# Shaping a nanobody against thioredoxin

The target is a thioredoxin from Cyanobacteriota, a member of a family of small proteins that reduce disulfide bonds using a pair of cysteines.

Target sequence: MSTVPYIKDSEFDSILTYEGPVVVDFTAPWCGPCRKISPLMEQLAEDYKDRVQVVKIDIDADKATAKKYTIRSIPAVLIFKGGELVENIVGVAPYEKFTAALEQQLQG

The binder is a 125-residue nanobody (VHH), which starts as: QVQLVETGGGLVQPGGSLRLSCTASGFNITKYFINWVRQAPGKGLEWLSGIGGEEGYTYYADSVKGRFTISRDNAKNTLYLQMNSLQPDDTAVYFCAKDEYPDAVVLDLGGFDIWGQGTQVTVSS

The predicted pose of the binder on its target:
Amino acid sequence: MSTVPYIKDSEFDSILTYEGPVVVDFTAPWCGPCRKISPLMEQLAEDYKDRVQVVKIDIDADKATAKKYTIRSIPAVLIFKGGELVENIVGVAPYEKFTAALEQQLQG
Amino acid sequence: QVQLVETGGGLVQPGGSLRLSCTASGFNITKYFINWVRQAPGKGLEWLSGIGGEEGYTYYADSVKGRFTISRDNAKNTLYLQMNSLQPDDTAVYFCAKDEYPDAVVLDLGGFDIWGQGTQVTVSS
């Protein structure tokens, strides 16, 4: 069972008020490569429990946020801090790329 | 040089079949999604199908699902589009196009960084 929740476009601004990095996984159920990212997002949520918020957006169900950030390919993982986009990782990437990005944001 | 070259276009009667080929050079086709896109006379570009990843995931536009089949031969660095039950409105220039990012699925045509020059398919009664 996944612990990383899907959010709706209407919830997006609220999630960005979190006092820490926010990781947003733009995905879809039909997306084959997205299956490689999903377990990494679960691992990230567990390893950074209480320091980082990890969520998913289904780009078929909720289209406005993907449009706002010009998501042209999935999987796409965007990392926010203080309401600002600080990292944009498109395609399948190793777990260490996500942890390195988060560690940079947690150093301050 | 990164290139995509389409071949196999031609004239075919309604109801007929044709197989297009797209040969890649300068990169490995299993690392990226590669797509078929067409442009009918006086019309915009229409995405048709894509194949990618080591797993060979395939995707189709609803307009061609059931009639067109994408496949690839990794040893030849070549992908194919088998087109069956062709109709006059399938007349178009057919392009293959590469997703910019490895192991990613493009959501719109702006995500392709390399295009072939196209091959003409004409379906004539």

Numbering runs sequentially along each chain and follows no antibody scheme. On the target, the site covers W30, C31, G32, P33, R35 and K36 around the start of a helix, loop residues I59 and I71 to P75, and the stretch from V90 to V92. The nanobody meets it with its binding loops, CDR1, CDR2 and CDR3.

Nothing here has been assayed: all structures and effects on binding are a model's predictions. Each candidate is made from the best design so far, called the reference, and compared with it.

## CDR3 and CDR2 across the site

Does D103G+G110E, in CDR3, improve recognition of the target? No, predicted recognition worsens. Binder D103 forms a salt bridge with target K36, rests against target V92 and hydrogen-bonds to it through the backbone, whereas glycine only grazes the area. Binder E110 gains a salt bridge with target R72, yet the pair is a net loss, and this comparison cannot say which substitution is responsible. The starting design remains the reference.

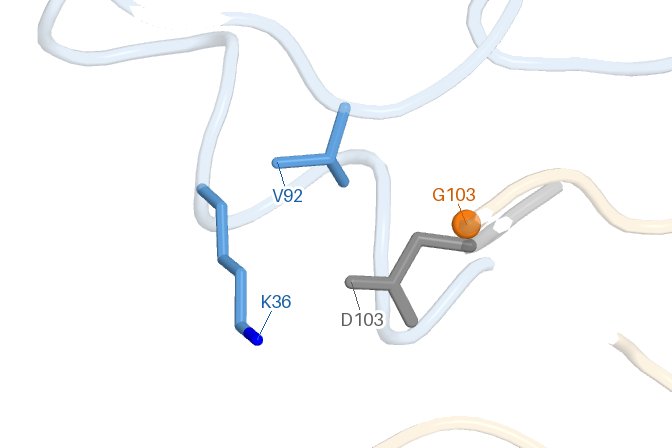
D103G near target K36 and V92, with the old side chain in gray, the new one in orange and target residues in blue. These views use one predicted model apiece and draw its polar contacts as dashes; the text counts only contacts that most of the models share.

Does Y59Q, in CDR2, strengthen binding? No, modelled binding gets much weaker. The tyrosine lies against target W30 and hydrogen-bonds to the backbone of target W30 and G32. Glutamine still meets the tryptophan but loses the hydrogen bonding, which suggests that the long, rigid ring places a polar group where a flexible amide does not.

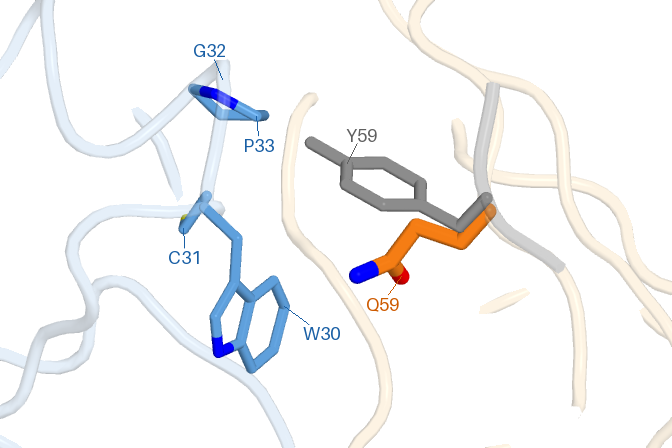
Y59Q beside target W30, C31, G32 and P33.

Should V105Y+V106H, in CDR3, be considered a downgrade from the reference? Yes, a large predicted downgrade. Binder Y105 keeps the valine's contact with target W30 and its backbone hydrogen bond to target I74, but gives up target P33. Binder H106 settles against target S73, which the valine only brushed. An aromatic ring may be too bulky at position 105, though neither substitution is tested alone.

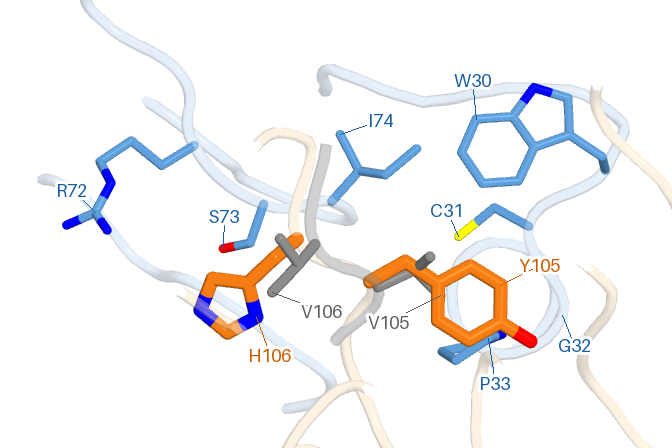
V105Y+V106H with target W30 to P33 and R72 to I74.

Is binding preserved with A104N+D108W, also in CDR3? No, it is predicted to fall sharply. In the reference, binder A104 sits lightly against target S73 to P75, V90 and G91, while binder D108 forms a salt bridge with target R72. The candidate cannot be placed reliably on the target, so its contacts are unknown. Crowding at 104 and loss of the charge at 108 are both plausible causes.

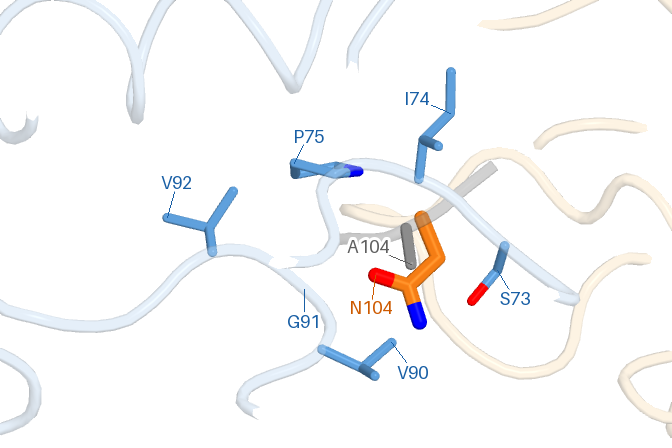
A104N among target S73 to P75 and V90 to V92.

## The acidic residues of CDR3

Is D99N better, worse or the same for binding? About the same, as computed. The aspartate just reaches target S73, and asparagine makes no lasting contact. The backbone hydrogen bond between binder D103 and target V92 also disappears, so neither that bond nor the charge at 99 seems essential. The substitution is not kept.

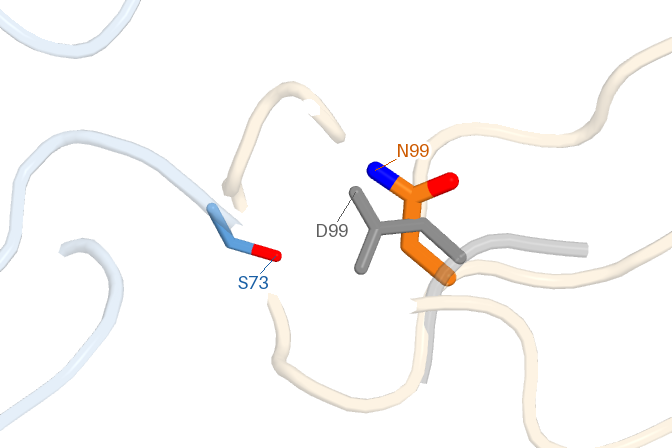
D99N near target S73.

Where does E100K stand relative to the reference? Level with it in predicted binding. Neither glutamate nor lysine holds a contact with the target, which probably explains why reversing the charge matters so little. The reference stays as it is.

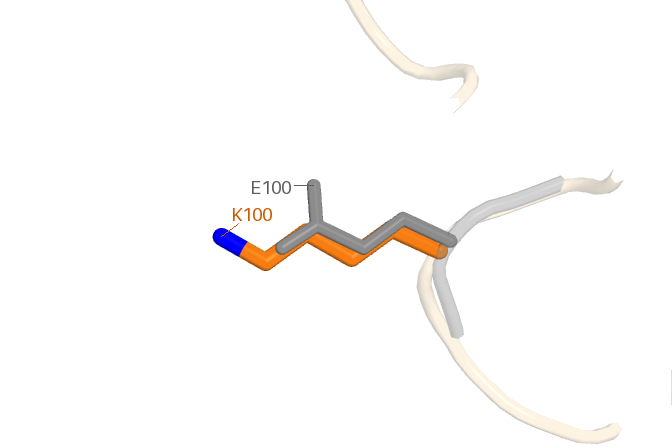
E100K, with no target residue close enough to be drawn.

Does D108Q confer improved recognition? No, modelled recognition worsens. The aspartate lies against target R72 and pairs with its positive charge, while neutral glutamine only skims target I71 and R72. Binder Y59 also loses its hydrogen bond to the backbone of target W30. Unlike those at 99 and 100, this charge has a partner on the target, and it appears to matter.

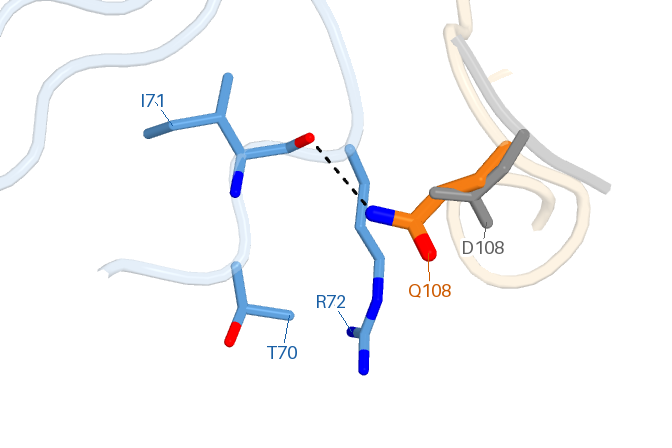
D108Q beside target T70, I71 and R72.

## The target's helix and the nanobody loops around it

Does E55D+Y59N, in CDR2, strengthen binding? No, binding is expected to be much weaker. Aspartate is a carbon shorter than glutamate and no longer forms the salt bridge with target K36. Asparagine at 59 loses the tyrosine's hydrogen bonds and scarcely reaches target W30. Binder Y57 picks up a hydrogen bond to that tryptophan's backbone, without rescuing the candidate. Since replacing Y59 is costly even alone, the share due to E55D is uncertain.

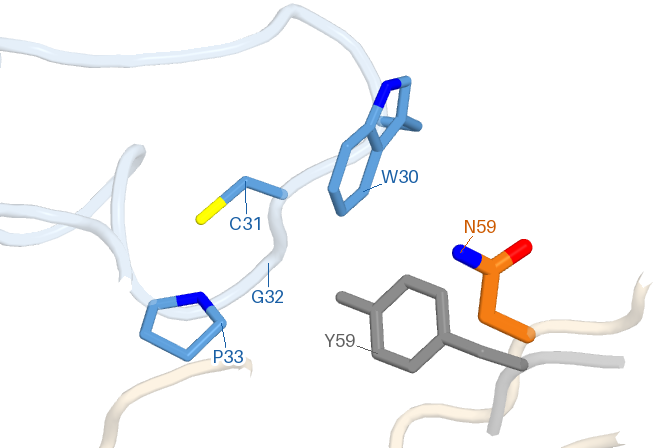
Y59N beside target W30, C31, G32 and P33.

Should we count D99L, at the base of CDR3, as a downgrade? Yes, the prediction is a severe one, with no dependable placement on the target. The aspartate's faint contact with target S73 does not explain this. Because asparagine is tolerated here and leucine is not, a small polar side chain may help the loop hold its shape.

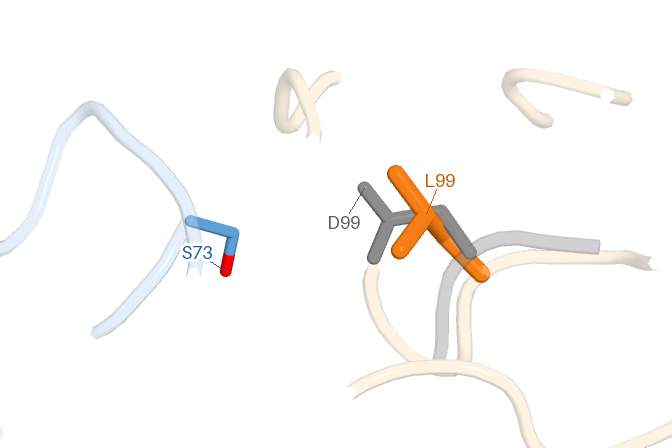
D99L near target S73.

Is binding preserved with F33L, in CDR1? No, computed binding is greatly reduced. The phenylalanine rests on target P33, whereas leucine finds no stable contact, and binder Y59 loses its hydrogen bond to the backbone of target W30. Aromatic faces pair well with proline rings, so being hydrophobic is probably not enough here.

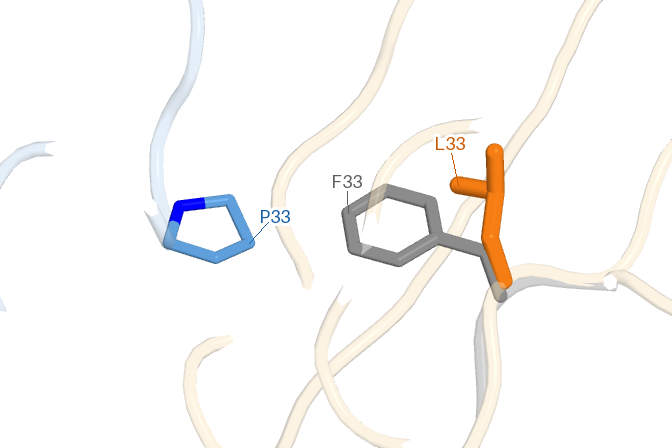
Binder substitution F33L beside target P33.

Is Y101L+V105W, in CDR3, better, worse or the same? Far worse, by prediction. In the reference, binder Y101 covers target V90, and binder V105 fits against target W30 and P33. No trustworthy arrangement of the new complex emerges. A large ring at 105 again accompanies a steep loss, although removing the tyrosine could also be responsible.

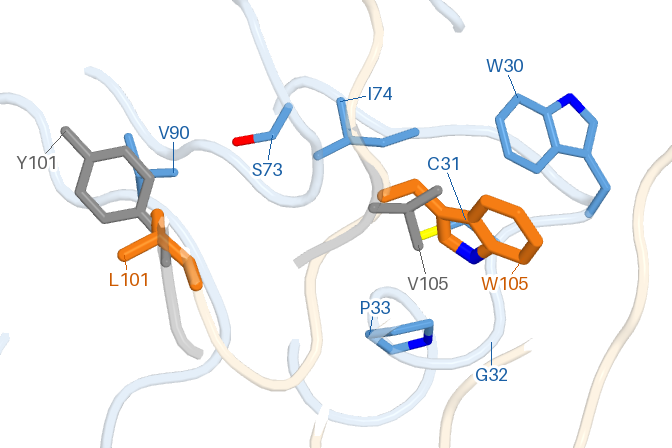
Y101L+V105W with target W30 to P33, S73, I74 and V90.

## Small residues in the binding loops

Where does A104G stand against the reference, which is still the starting design? Far behind it in modelled binding. Glycine keeps the alanine's light contact with target S73 to P75 but no longer reaches target V90 and G91. That is a modest change for so large an effect. The methyl group may fill a small hollow, or glycine may leave CDR3 too flexible.

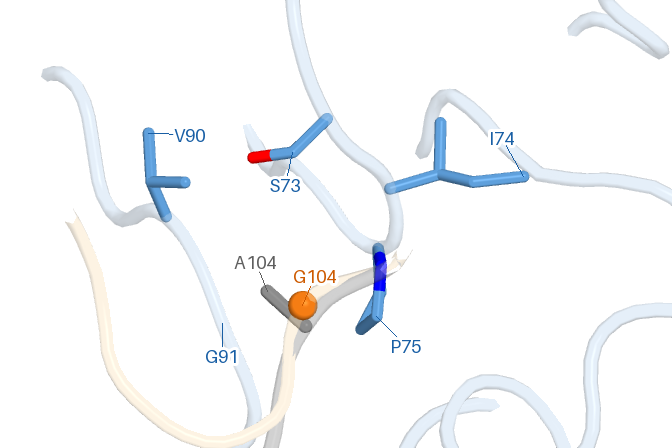
A104G among target S73 to P75, V90 and G91.

Does G56A+F112L, spanning CDR2 and CDR3, improve recognition? Yes, predicted recognition improves, and this candidate becomes the reference. Neither position is in sustained contact with the target, before or after. Elsewhere, binder D108 gains a backbone hydrogen bond with target R72, while binder D103 loses its backbone bond with target V92. The benefit is presumably indirect, perhaps a shift in how the loops sit, and cannot be assigned to either substitution alone.

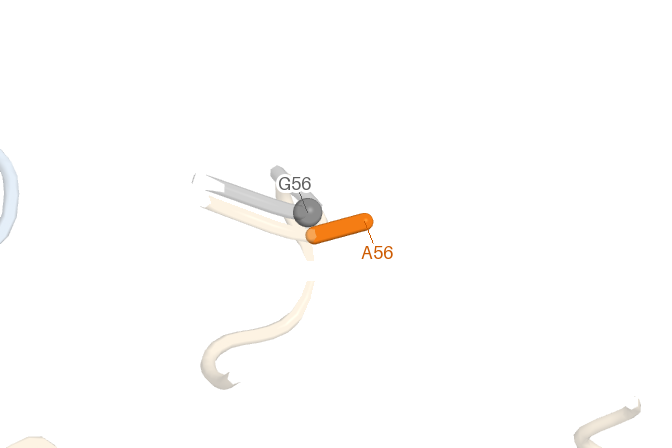
G56A, with no target residue near enough to show.

Does G111A, in CDR3, strengthen binding? Yes, it strengthens computed binding, and it is carried forward with G56A+F112L. The glycine only brushes target R72, whereas alanine packs against it. The added methyl likely gives the long arginine side chain more surface to rest on, and it may also steady the loop.

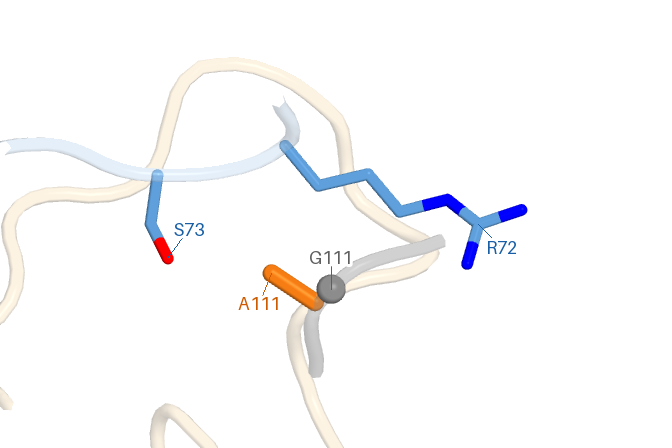
G111A beside target R72 and S73.

## The first half of CDR3

Is E100K a downgrade from this new reference? No, it is essentially a lateral move in predicted binding. As before, neither side chain engages the target, so the position seems indifferent to the sign of its charge. The glutamate stays.

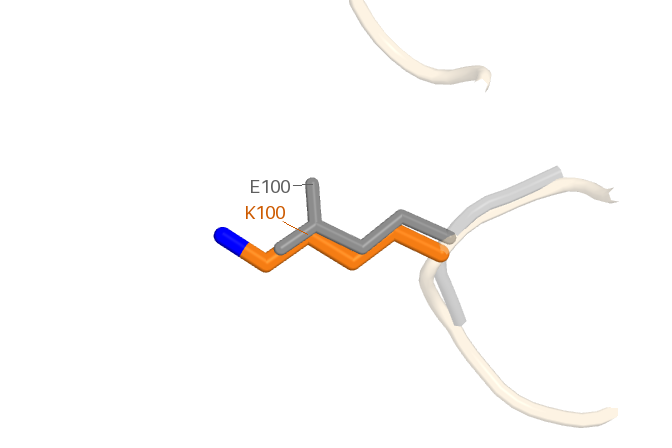
E100K, with no target residue within drawing distance.

Is binding preserved with D103G alone? Yes, modelled binding is essentially preserved, and the reference is unchanged. Glycine gives up the salt bridge to target K36 and the close fit with target V92, leaving only glancing contacts, so this side chain appears dispensable here. That casts suspicion on G110E in the earlier pair, but the reference has changed in between, and the comparison is inexact.

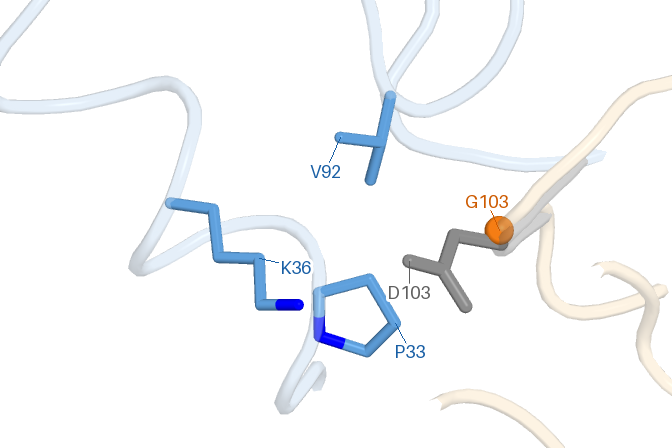
D103G near target P33, K36 and V92.

## The interface as a whole

The best design carries G56A+G111A+F112L and is predicted to bind far better than the start, with a confidently modelled interface.

Its sequence is: QVQLVETGGGLVQPGGSLRLSCTASGFNITKYFINWVRQAPGKGLEWLSGIGGEEAYTYYADSVKGRFTISRDNAKNTLYLQMNSLQPDDTAVYFCAKDEYPDAVVLDLGALDIWGQGTQVTVSS

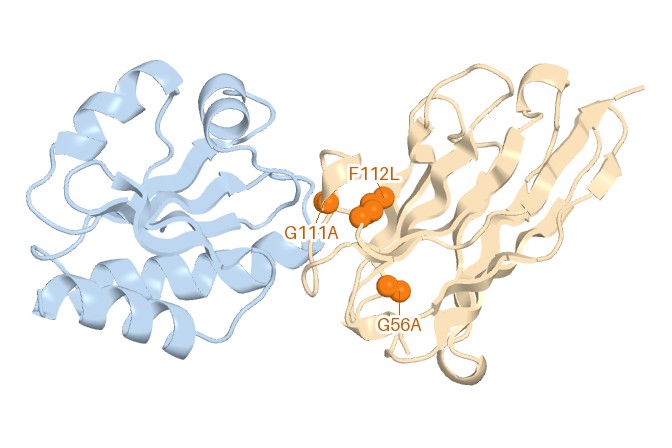
The whole final complex, with the target in pale blue, the binder in pale orange and the side chains that differ from the start as orange spheres.

Around target W30 to P33, the predictions favor aromatic binder residues: F33 and Y57 against the proline, and Y59 both covering the tryptophan and hydrogen-bonding to the nearby backbone. Binder E55 reaches target K36 and binder Y101 covers target V90, though neither is tested alone.

Along the target's loops, the favored design uses its CDR3 backbone, with binder P102 bonding to target V92, binder V105 to target I74, and binder L107 and D108 to target R72. Binder L107 also lays its hydrophobic side chain against target W30, I59 and R72 to I74. The predictions favor an acid at binder position 108, alanine over glycine at 104 and 111, the pairing of A56 with L112, and probably a compact hydrophobic residue at 105.

They leave room for lysine at binder position 100 and, in the final design, glycine at 103. They argue against trading the rings at 33 and 59 for smaller side chains, neutralizing 108, putting leucine in place of a small polar residue at 99 and, less certainly, adding a bulky ring at 105.